Q: What is the target, and where does the binder sit?

A: It is a Knr4/Smi1-like domain-containing protein from Alphaproteobacteria. The binder, a nanobody, covers a patch of strands, loops and a helical stretch. All structures and binding effects here are computed, not measured.

Q: The target sequence is: MLEGRDWYAVSGATAEALTQLRMVAPESLPARYLNLLAFSDGGEGPLAVQPYNLCLDSAMTVAETINSENNGQADLQGFLIFGSNGGGEYLAFDTREEAPWPVVVIDMVAGGNSASVIAPDFDAFYDRIGFEAEVA

The starting nanobody is: QVQLVESGGGLVQAGGTLKLSCAASGSISEFISMAWYRQAPGKQRELVASILRFGFTNYADSVKGRFTISKDNAENTLYLRMNSLKPEDTAVYYCKALGYGLGRYYHYWGQGTQVTVSS

Computed backbone of the complex, before any changes:
């Protein structure tokens, strides 16, 4: 997981935390995402594409966000938030699509109408974690 | 519930240095991030620099190599060291924090401190 990449890792998620997440989340959670949480239950690093940072939410944070139905914000229905850029943008799975779900960025103020695909699935997104974007 | 208060702004000659501080009324160690934004008259507020919970930093291209963001979790204070100041750095500078709790993201803003760079 993230070998040779620029990533601030924390302790991996416990089996209990991953079980709690799986109990509330759709069954189609990507295996690579669950393995990332098992490696680092949170953490942060650069992202090679917009929005340029990933602040990974812990398994329990994601479970709380799911249980609150994205804090009652109806325009975020259909998005499974798994992190942020540490600024004004969520990173989420677009669960309105069939699995494997695209990864989207969402402006926290504008909400779900601002969703923009940044990777076709989590495997493609994972390949961009821990690398800085080059600006030519 | 957290309050942010900026200080250290003022008038400085081009080429000069300033250090801004942002004192938080509570712990900053659990924030997802903290940041400095600035707004010049007639312009939109823009990100200057950000620092994530574990110390990863980002800078606007216009300030890279001149500005340094840092924080001190023990003192609950965010800093911005500004070197080689230019007139175009003139703006009100705002401290910002992003937190999470109970299924909700929280945004905290300071009231701002004026930085004026004379040519």
């Amino acid at each position: 997981m993230l070998e040779g990449r620029d990533w601030y890792a924390v302790s991996g998620a416990t089996a209990e935390a991953l079980t709690q997440l799986r109990m509330v989340a759709p069954e189609s959670l990507p295996a690579r995402y669950l393995n990332l949480l098992a490696f680092s239950d949170g953490g942060e690093g650069p992202l090679a594409v917009q929005p340029y940072n990933l602040c990974l939410d812990s398994a329990m944070t994601v479970a709380e966000t799911i249980n609150s139905e994205n804090n009652g914000q109806a325009d975020l229905q259909g998005f499974l938030i798994f992190g942020s850029n540490g600024g004004g943008e969520y990173l989420a799975f677009d669960t309105r699509e069939e699995a494997p779900w695209p990864v989207v960025v969402i402006d926290m103020v504008a909400g779900g109408n601002s969703a923009s695909v940044i990777a076709p699935d989590f495997d493609a997104f994972y390949d961009r974690i821990g690398f800085e974007a080059e600006v030519a | 519930q957290v309050q942010l208060v900026e200080s250290g702004g003022g008038l400085v000659q081009a080429g000069g240095t300033l250090k801004l501080s942002c004192a938080a009324s509570g712990s900053i160690s659990e924030f997802i991030s903290m940041a400095w934004y600035r707004q010049a008259p007639g312009k939109q507020r823009e990100l200057v620099a950000s620092i994530l919970r574990f110390g990863f930093t980002n800078y606007a291209d216009s300030v890279k190599g001149r500005f340094t963001i840092s924080k001190d979790n023990a003192e609950n204070t965010l800093y911005l060291r500004m070197n080689s100041l230019k007139p175009e750095d003139t703006a009100v500078y705002y401290c910002k924090a992003l937190g999470y709790g109970l299924g909700r993201y929280y945004h905290y803003w300071g009231q701002g401190t004026q930085v004026t760079v004379s040519s």

How are residues identified?

A: Numbering is sequential along each chain, with no antibody scheme. Substitutions are always in the nanobody, and target residues are marked as such. Each round is compared with the baseline, the best design so far.

Q: What does Leu98→Phe do? This CDR3 leucine rests against target Gly86 and Met108.

A: It brings a large predicted gain and becomes the baseline. Phe98 keeps the Met108 contact, and an aromatic ring plausibly suits that methionine. The loop also adjusts: the backbones of Gly103 and Tyr105 gain hydrogen bonds to target Asn71, while Tyr100 loses those to target Thr61 and Thr65.

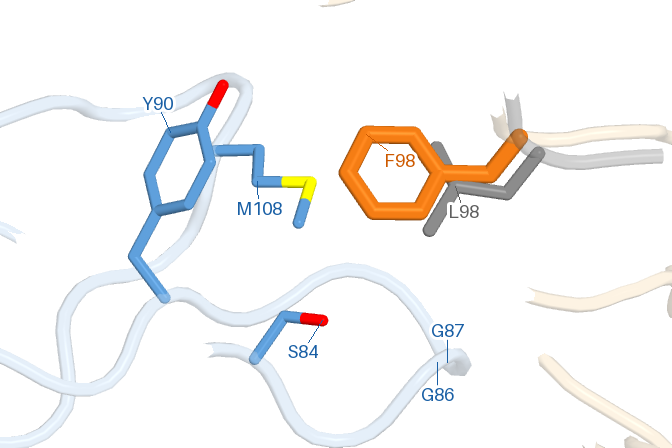
Leu98→Phe near target Gly86 and Met108, with the old side chain gray, the new one orange and target residues blue. Throughout, dashed lines are the polar contacts of just the one model drawn; some don't hold up in repeat predictions, and the text doesn't count them.

Q: And Tyr100→Phe? The tyrosine touches target Thr61 and hydrogen-bonds to target Glu64.

A: Predicted binding is improved, so Phe100 is carried forward. It lies against both residues, and the Thr57 backbone gains a hydrogen bond to target Asn53. This helical surface seems to reward the ring more than the hydroxyl.

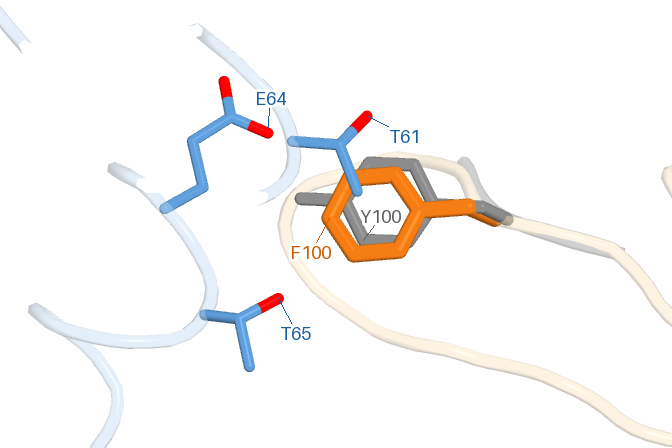
Tyr100→Phe beside target Thr61, Glu64 and Thr65.

Q: What about Gly103→Tyr, whose backbone bonds to target Asn71?

A: It is inferior by the score and is dropped. Tyr103 keeps that bond and reaches target Glu64, but Thr57 loses its bond to target Asn53. The bulk may nudge the nanobody out of place.

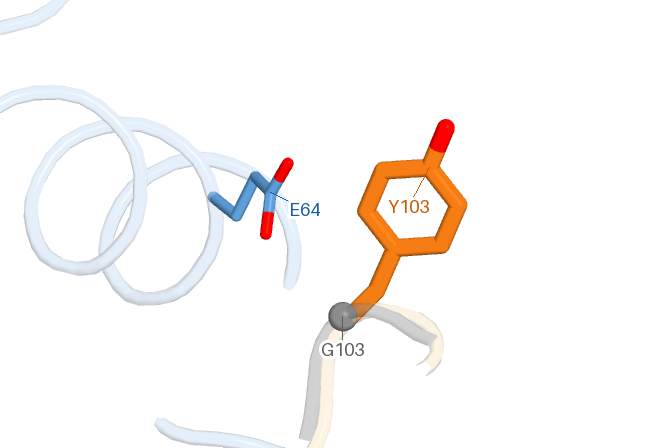
Gly103→Tyr beside target Glu64.

Q: Take Ser33→Leu, Ser50→Lys, Gly55→Asn and Asn58→Leu together. On the target, Ser33 hydrogen-bonds to the Gly86 backbone, Ser50 grazes Gly86 and Gly87, the Gly55 backbone bonds to Glu44, and Asn58 skims Tyr52 and Asn53.

A: The predicted loss is large, and the set is discarded. No reliable placement emerges. Longer side chains may crowd the target's glycine loop, though no substitution can be singled out.

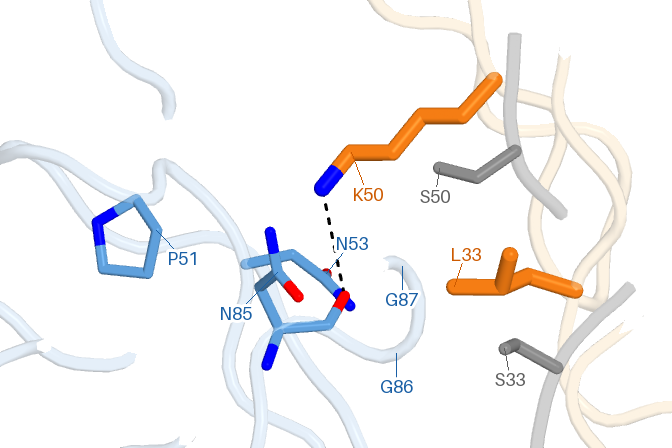
Ser33→Leu and Ser50→Lys near target Asn85, Gly86 and Gly87.

Q: What of Leu52→Val, Phe56→Leu, Gly103→Asn and Tyr105→Lys? Leu52 meets target Glu44, Asn53 and Cys55; Phe56 covers target Asp6 and Glu44 through Pro46. Gly103 and Tyr105 bond to target Asn71, and Tyr105 also bonds to target Asp57 and touches target Tyr90.

A: Together they are predicted to impair binding severely, so the baseline stands. The nanobody shifts, Lys105 hardly reaches the target, and positions 53, 55 and 56 lose backbone bonds to target Glu44. A new salt bridge from Arg104 to target Asp57 apparently cannot compensate.

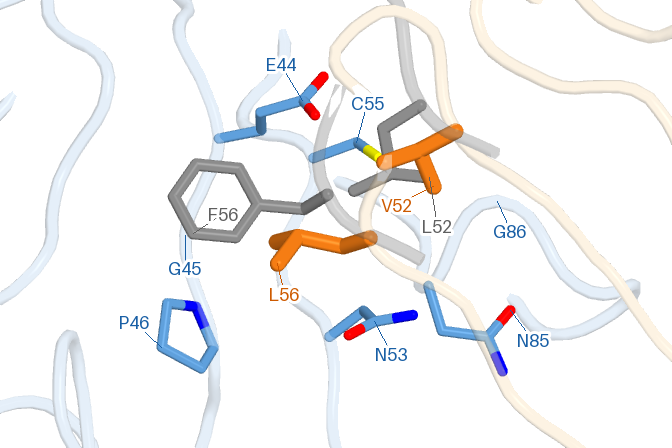
Phe56→Leu and Leu52→Val near target Glu44, Pro46, Asn53 and Cys55.

Q: Consider Leu52→Gly, Phe54→Leu, Phe98→Leu and Arg104→Leu. Leu52 sits by target Glu44, Asn53 and Cys55; Phe54 by target Tyr8, Val10 and Glu44; Phe98 by target Met108; and Arg104 by target Asn71.

A: Predicted binding is sharply reduced, and none is kept. The new leucines retain those partners, but Gly52 has almost no contact and Gly55 loses its bond to target Glu44. A cavity at 52 and the undoing of the first substitution probably both contribute.

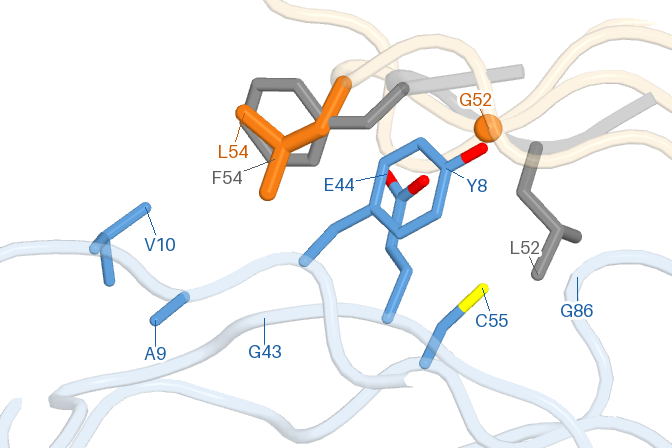
Phe54→Leu and Leu52→Gly near target Tyr8, Val10, Glu44 and Cys55.

Q: How does Phe56→Trp fare? The phenylalanine spans target Asp6, Glu44, Gly45 and Pro46.

A: It gives a large predicted loss and is set aside. Trp56 keeps Pro46 and the backbone bond to Glu44, but leaves Asp6 and Gly45 for target Glu132 and a hydrogen bond to target Asn53. The larger ring seems not to fit the same seat.

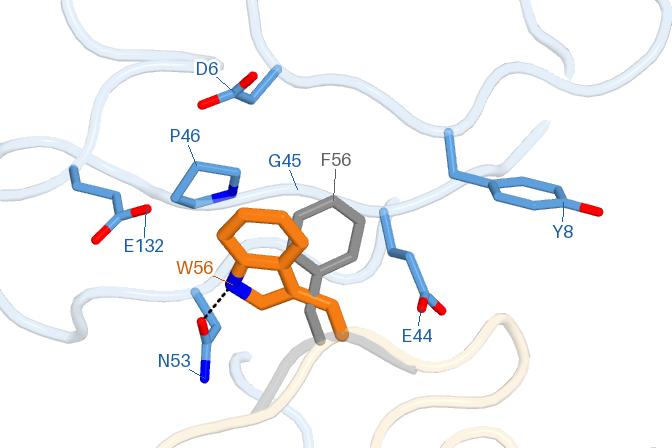
Phe56→Trp near target Asp6, Pro46, Asn53 and Glu132.

Q: And Ser50→Ile, Phe56→Leu, Arg104→Gly and Tyr105→Arg? On the target, Ser50 grazes the glycine loop, Phe56 spans Asp6 and Glu44 through Pro46, Arg104 touches Asn71, and Tyr105 engages Asp57, Asn71 and Tyr90.

A: This combination is far inferior by the score and goes no further. Ile50 meets target Gly86, and Arg105 forms a salt bridge with target Asp57. However, Leu56 gives up target Asp6, and framework Leu47 leaves target Gly87. The new charge pair may not repay the removal of two aromatic rings.

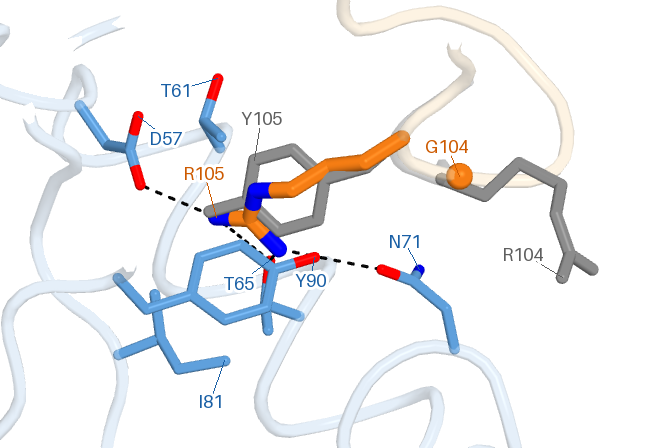
Tyr105→Arg and Arg104→Gly near target Asp57, Asn71 and Tyr90.

Q: What happens with Leu52→Ile, against target Glu44, Asn53 and Cys55?

A: Predicted binding is greatly reduced, so leucine stays. Ile52 touches the same residues, while Thr57 and Gly103 lose their backbone bonds to the target. Branching nearer the backbone may disturb the fit, but the local contacts do not explain so large an effect.

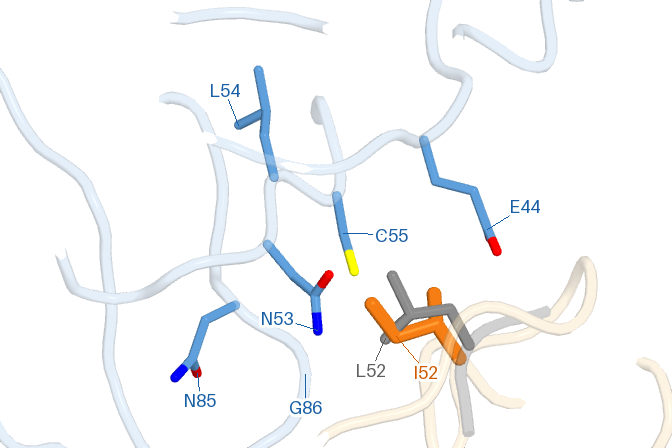
Leu52→Ile beside target Glu44, Asn53 and Cys55.

Q: What about Ile32→Lys, Phe56→Leu, Phe100→Leu and Gly103→Met? Their target partners are, respectively, Cys55; Asp6 and Glu44 through Pro46; Thr61 and Glu64; and Asn71.

A: A large predicted loss leaves the baseline in place. The complex cannot be modelled with confidence. Putting a charge on a nonpolar contact while removing two rings could be responsible.

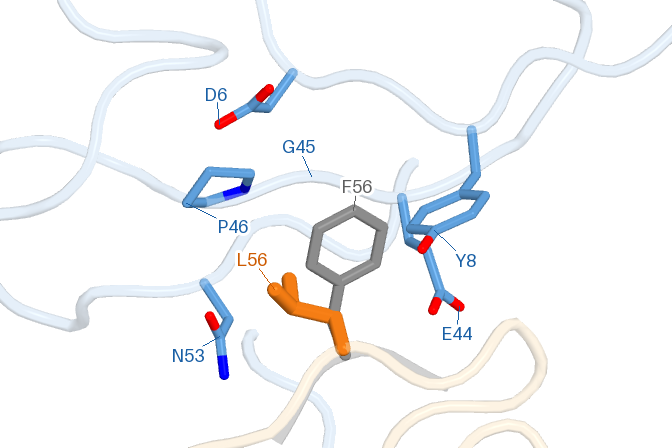
Phe56→Leu near target Asp6, Glu44, Gly45 and Pro46.

Q: And Phe100→His, where the ring lies against target Thr61 and Glu64?

A: It is predicted to impair binding greatly and is not kept. His100 retains both contacts and hydrogen-bonds to target Thr65, but Leu47, Thr57 and Gly103 lose earlier contacts. As with tyrosine, a more polar ring appears less suitable here.

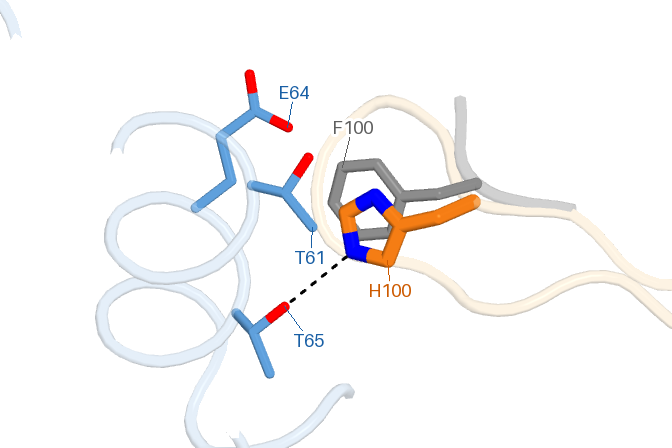
Phe100→His beside target Thr61, Glu64 and Thr65.

Q: Take Phe54→Leu, Thr57→Pro, Asn58→Phe and Gly101→Glu. Phe54 touches target Tyr8, Val10 and Glu44; the Thr57 backbone bonds to target Asn53; Asn58 skims target Tyr52 and Asn53; Gly101 has no lasting partner.

A: The variant is much inferior by the score and is dropped. Leu54 keeps its partners and Phe58 meets target Asn53, but Pro57 and Glu101 make no stable contact. Proline lacks a backbone NH and may distort CDR2, where Leu52 and Phe56 also lose contacts.

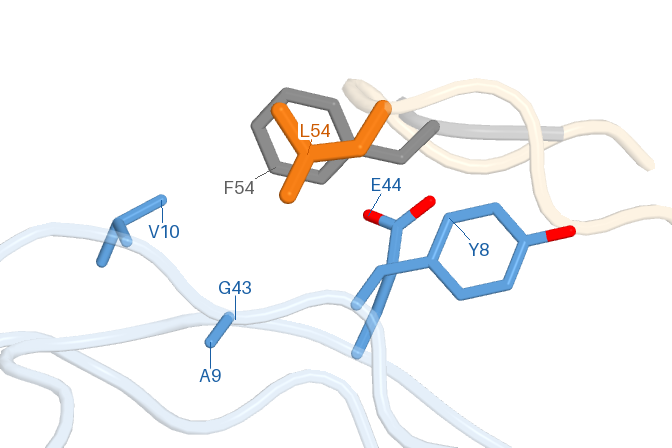
Phe54→Leu beside target Tyr8, Val10 and Glu44.

Q: What does Phe98→Val do at the contact with target Met108?

A: Predicted binding is heavily reduced, so Phe98 remains. No dependable binding arrangement is found. Valine is probably too short to fill this space, consistent with phenylalanine outdoing leucine.

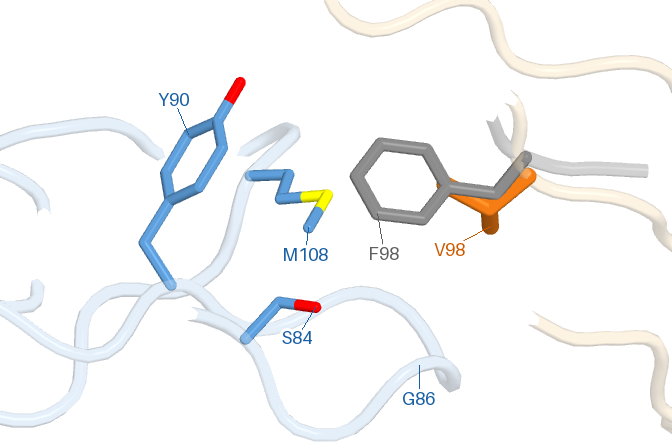
Phe98→Val near target Ser84, Tyr90 and Met108.

Q: And Phe54→Met, beside target Tyr8, Val10 and Glu44?

A: The predicted loss is large, and the baseline holds. Met54 keeps Tyr8 and Glu44 but misses Val10. A flexible chain likely covers this patch less well than a flat ring.

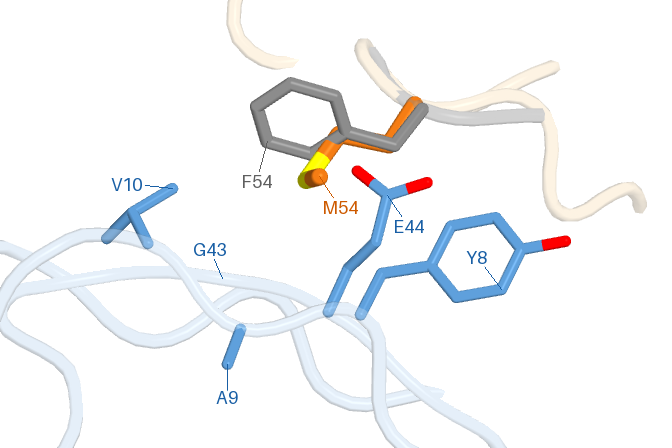
Phe54→Met beside target Tyr8, Val10 and Glu44.

Q: Consider Phe54→Tyr, Asn58→Trp, Gly103→Asn and Arg104→Gly. Phe54 touches target Tyr8, Val10 and Glu44, Asn58 skims target Tyr52 and Asn53, and Gly103 and Arg104 both contact target Asn71.

A: Together they are predicted to improve binding, and all four enter the baseline. Tyr54 preserves the ring's contacts, Trp58 settles against target Tyr52, and Phe98 adds target Ser84. Asn103 and Gly104 only brush Asn71. The added aromatic contact is a plausible cause, but no variant isolates it.

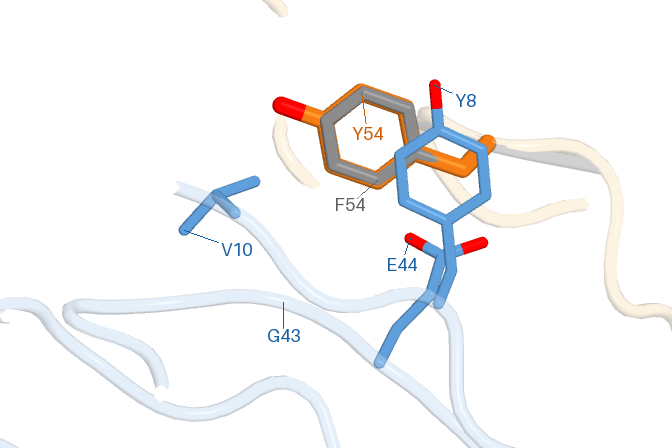
Phe54→Tyr beside target Tyr8, Val10 and Glu44.

Q: What of Tyr54→Gln, Thr57→Ala, Trp58→Lys and Gly104→Arg? Tyr54 covers target Tyr8, Val10 and Glu44, Trp58 meets target Tyr52, and Thr57 and Gly104 lightly touch target Asn53 and Asn71, respectively.

A: They bring a large predicted loss and are discarded. Lys58 forms a salt bridge with target Glu132, but Gln54 misses target Val10, and positions 53, 55 and 56 lose their backbone bonds to target Glu44. That loosening of CDR2 probably outweighs the charge pair.

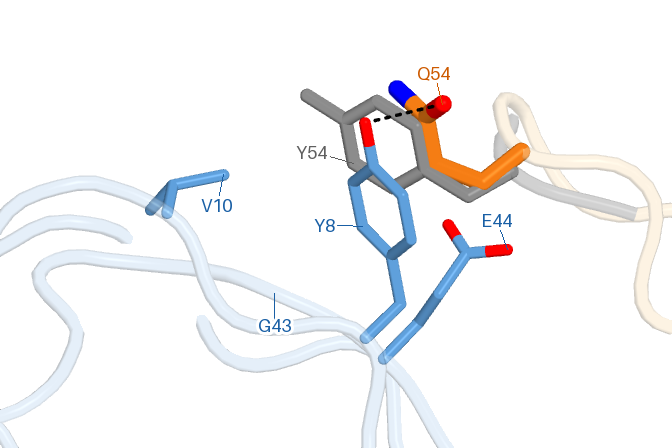
Tyr54→Gln beside target Tyr8, Val10 and Glu44.

Q: How about Arg53→Asp, Gly55→Lys, Phe100→Asn and Tyr105→Glu? The first two bond through their backbones to target Glu44. Phe100 touches target Thr61 and Glu64, and Tyr105 engages target Asp57, Asn71, Ile81 and Tyr90.

A: Predicted binding is drastically reduced, and the baseline stays. The nanobody finds no trustworthy position. The new acids may be repelled by target Glu44 and Asp57, and two rings are gone as well.

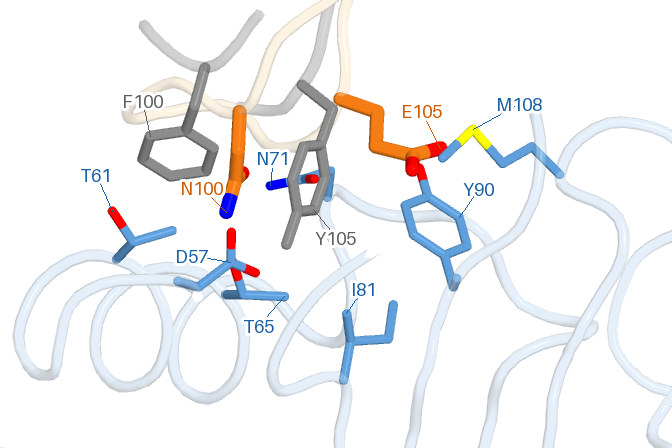
Tyr105→Glu and Phe100→Asn, overlaid on the baseline's pose, near target Asp57, Thr61 and Tyr90.

Q: And Ser33→Lys, Thr57→Tyr, Trp58→Val and Asn103→Gln? Ser33 bonds to target Gly86, Trp58 meets target Tyr52, and Thr57 and Asn103 graze target Asn53 and Asn71, respectively.

A: The set is far inferior by the score and is not adopted. Its placement is too uncertain to read contacts from. Lys33 may crowd the glycine loop and Val58 lacks the large ring, but their effects cannot be separated.

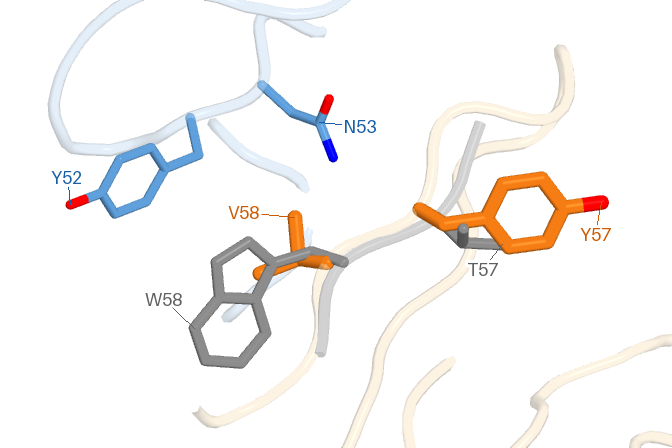
Trp58→Val and Thr57→Tyr, overlaid on the baseline's pose, near target Tyr52 and Asn53.

Q: Which design is best overall?

A: The one carrying Phe54→Tyr, Asn58→Trp, Leu98→Phe, Tyr100→Phe, Gly103→Asn and Arg104→Gly. It is far superior to the start by the score, with a confidently modelled interface.

Its sequence is: QVQLVESGGGLVQAGGTLKLSCAASGSISEFISMAWYRQAPGKQRELVASILRYGFTWYADSVKGRFTISKDNAENTLYLRMNSLKPEDTAVYYCKAFGFGLNGYYHYWGQGTQVTVSS

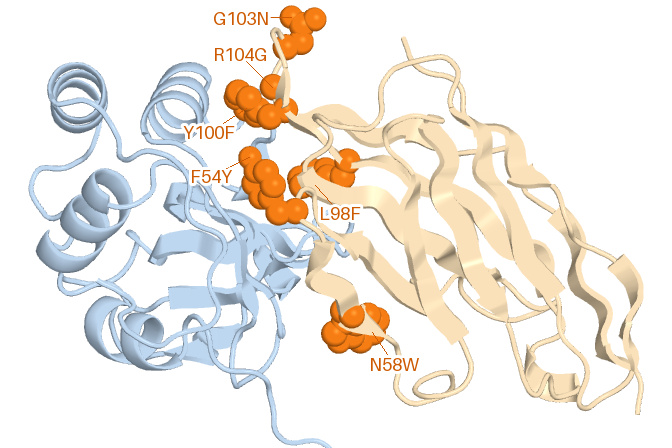
The final complex, with the target pale blue, the nanobody pale orange and side chains that differ from the start as orange spheres.

Q: What does this target want from a binder?

A: The predictions favor a CDR2 whose backbone, from 53 through 56, hydrogen-bonds to target Glu44. Around it they favor Leu52 by target Cys55, an aromatic ring at 54 over target Tyr8 and Val10, and Phe56 on target Pro46. In CDR3 they favor Phe98 against target Met108 and Phe100 against target Thr61 and Glu64.

Support is less direct for Trp58 on target Tyr52, Tyr105 by target Asp57 and Tyr90, nonpolar Ile32, and small residues at 33 and 50 facing the glycine loop, since these change only in groups.

The predictions disfavor isoleucine at 52, methionine at 54, tryptophan at 56, valine at 98, polar rings at 100 and tyrosine at 103. Every variant that trades rings for a new salt bridge also shows a predicted loss.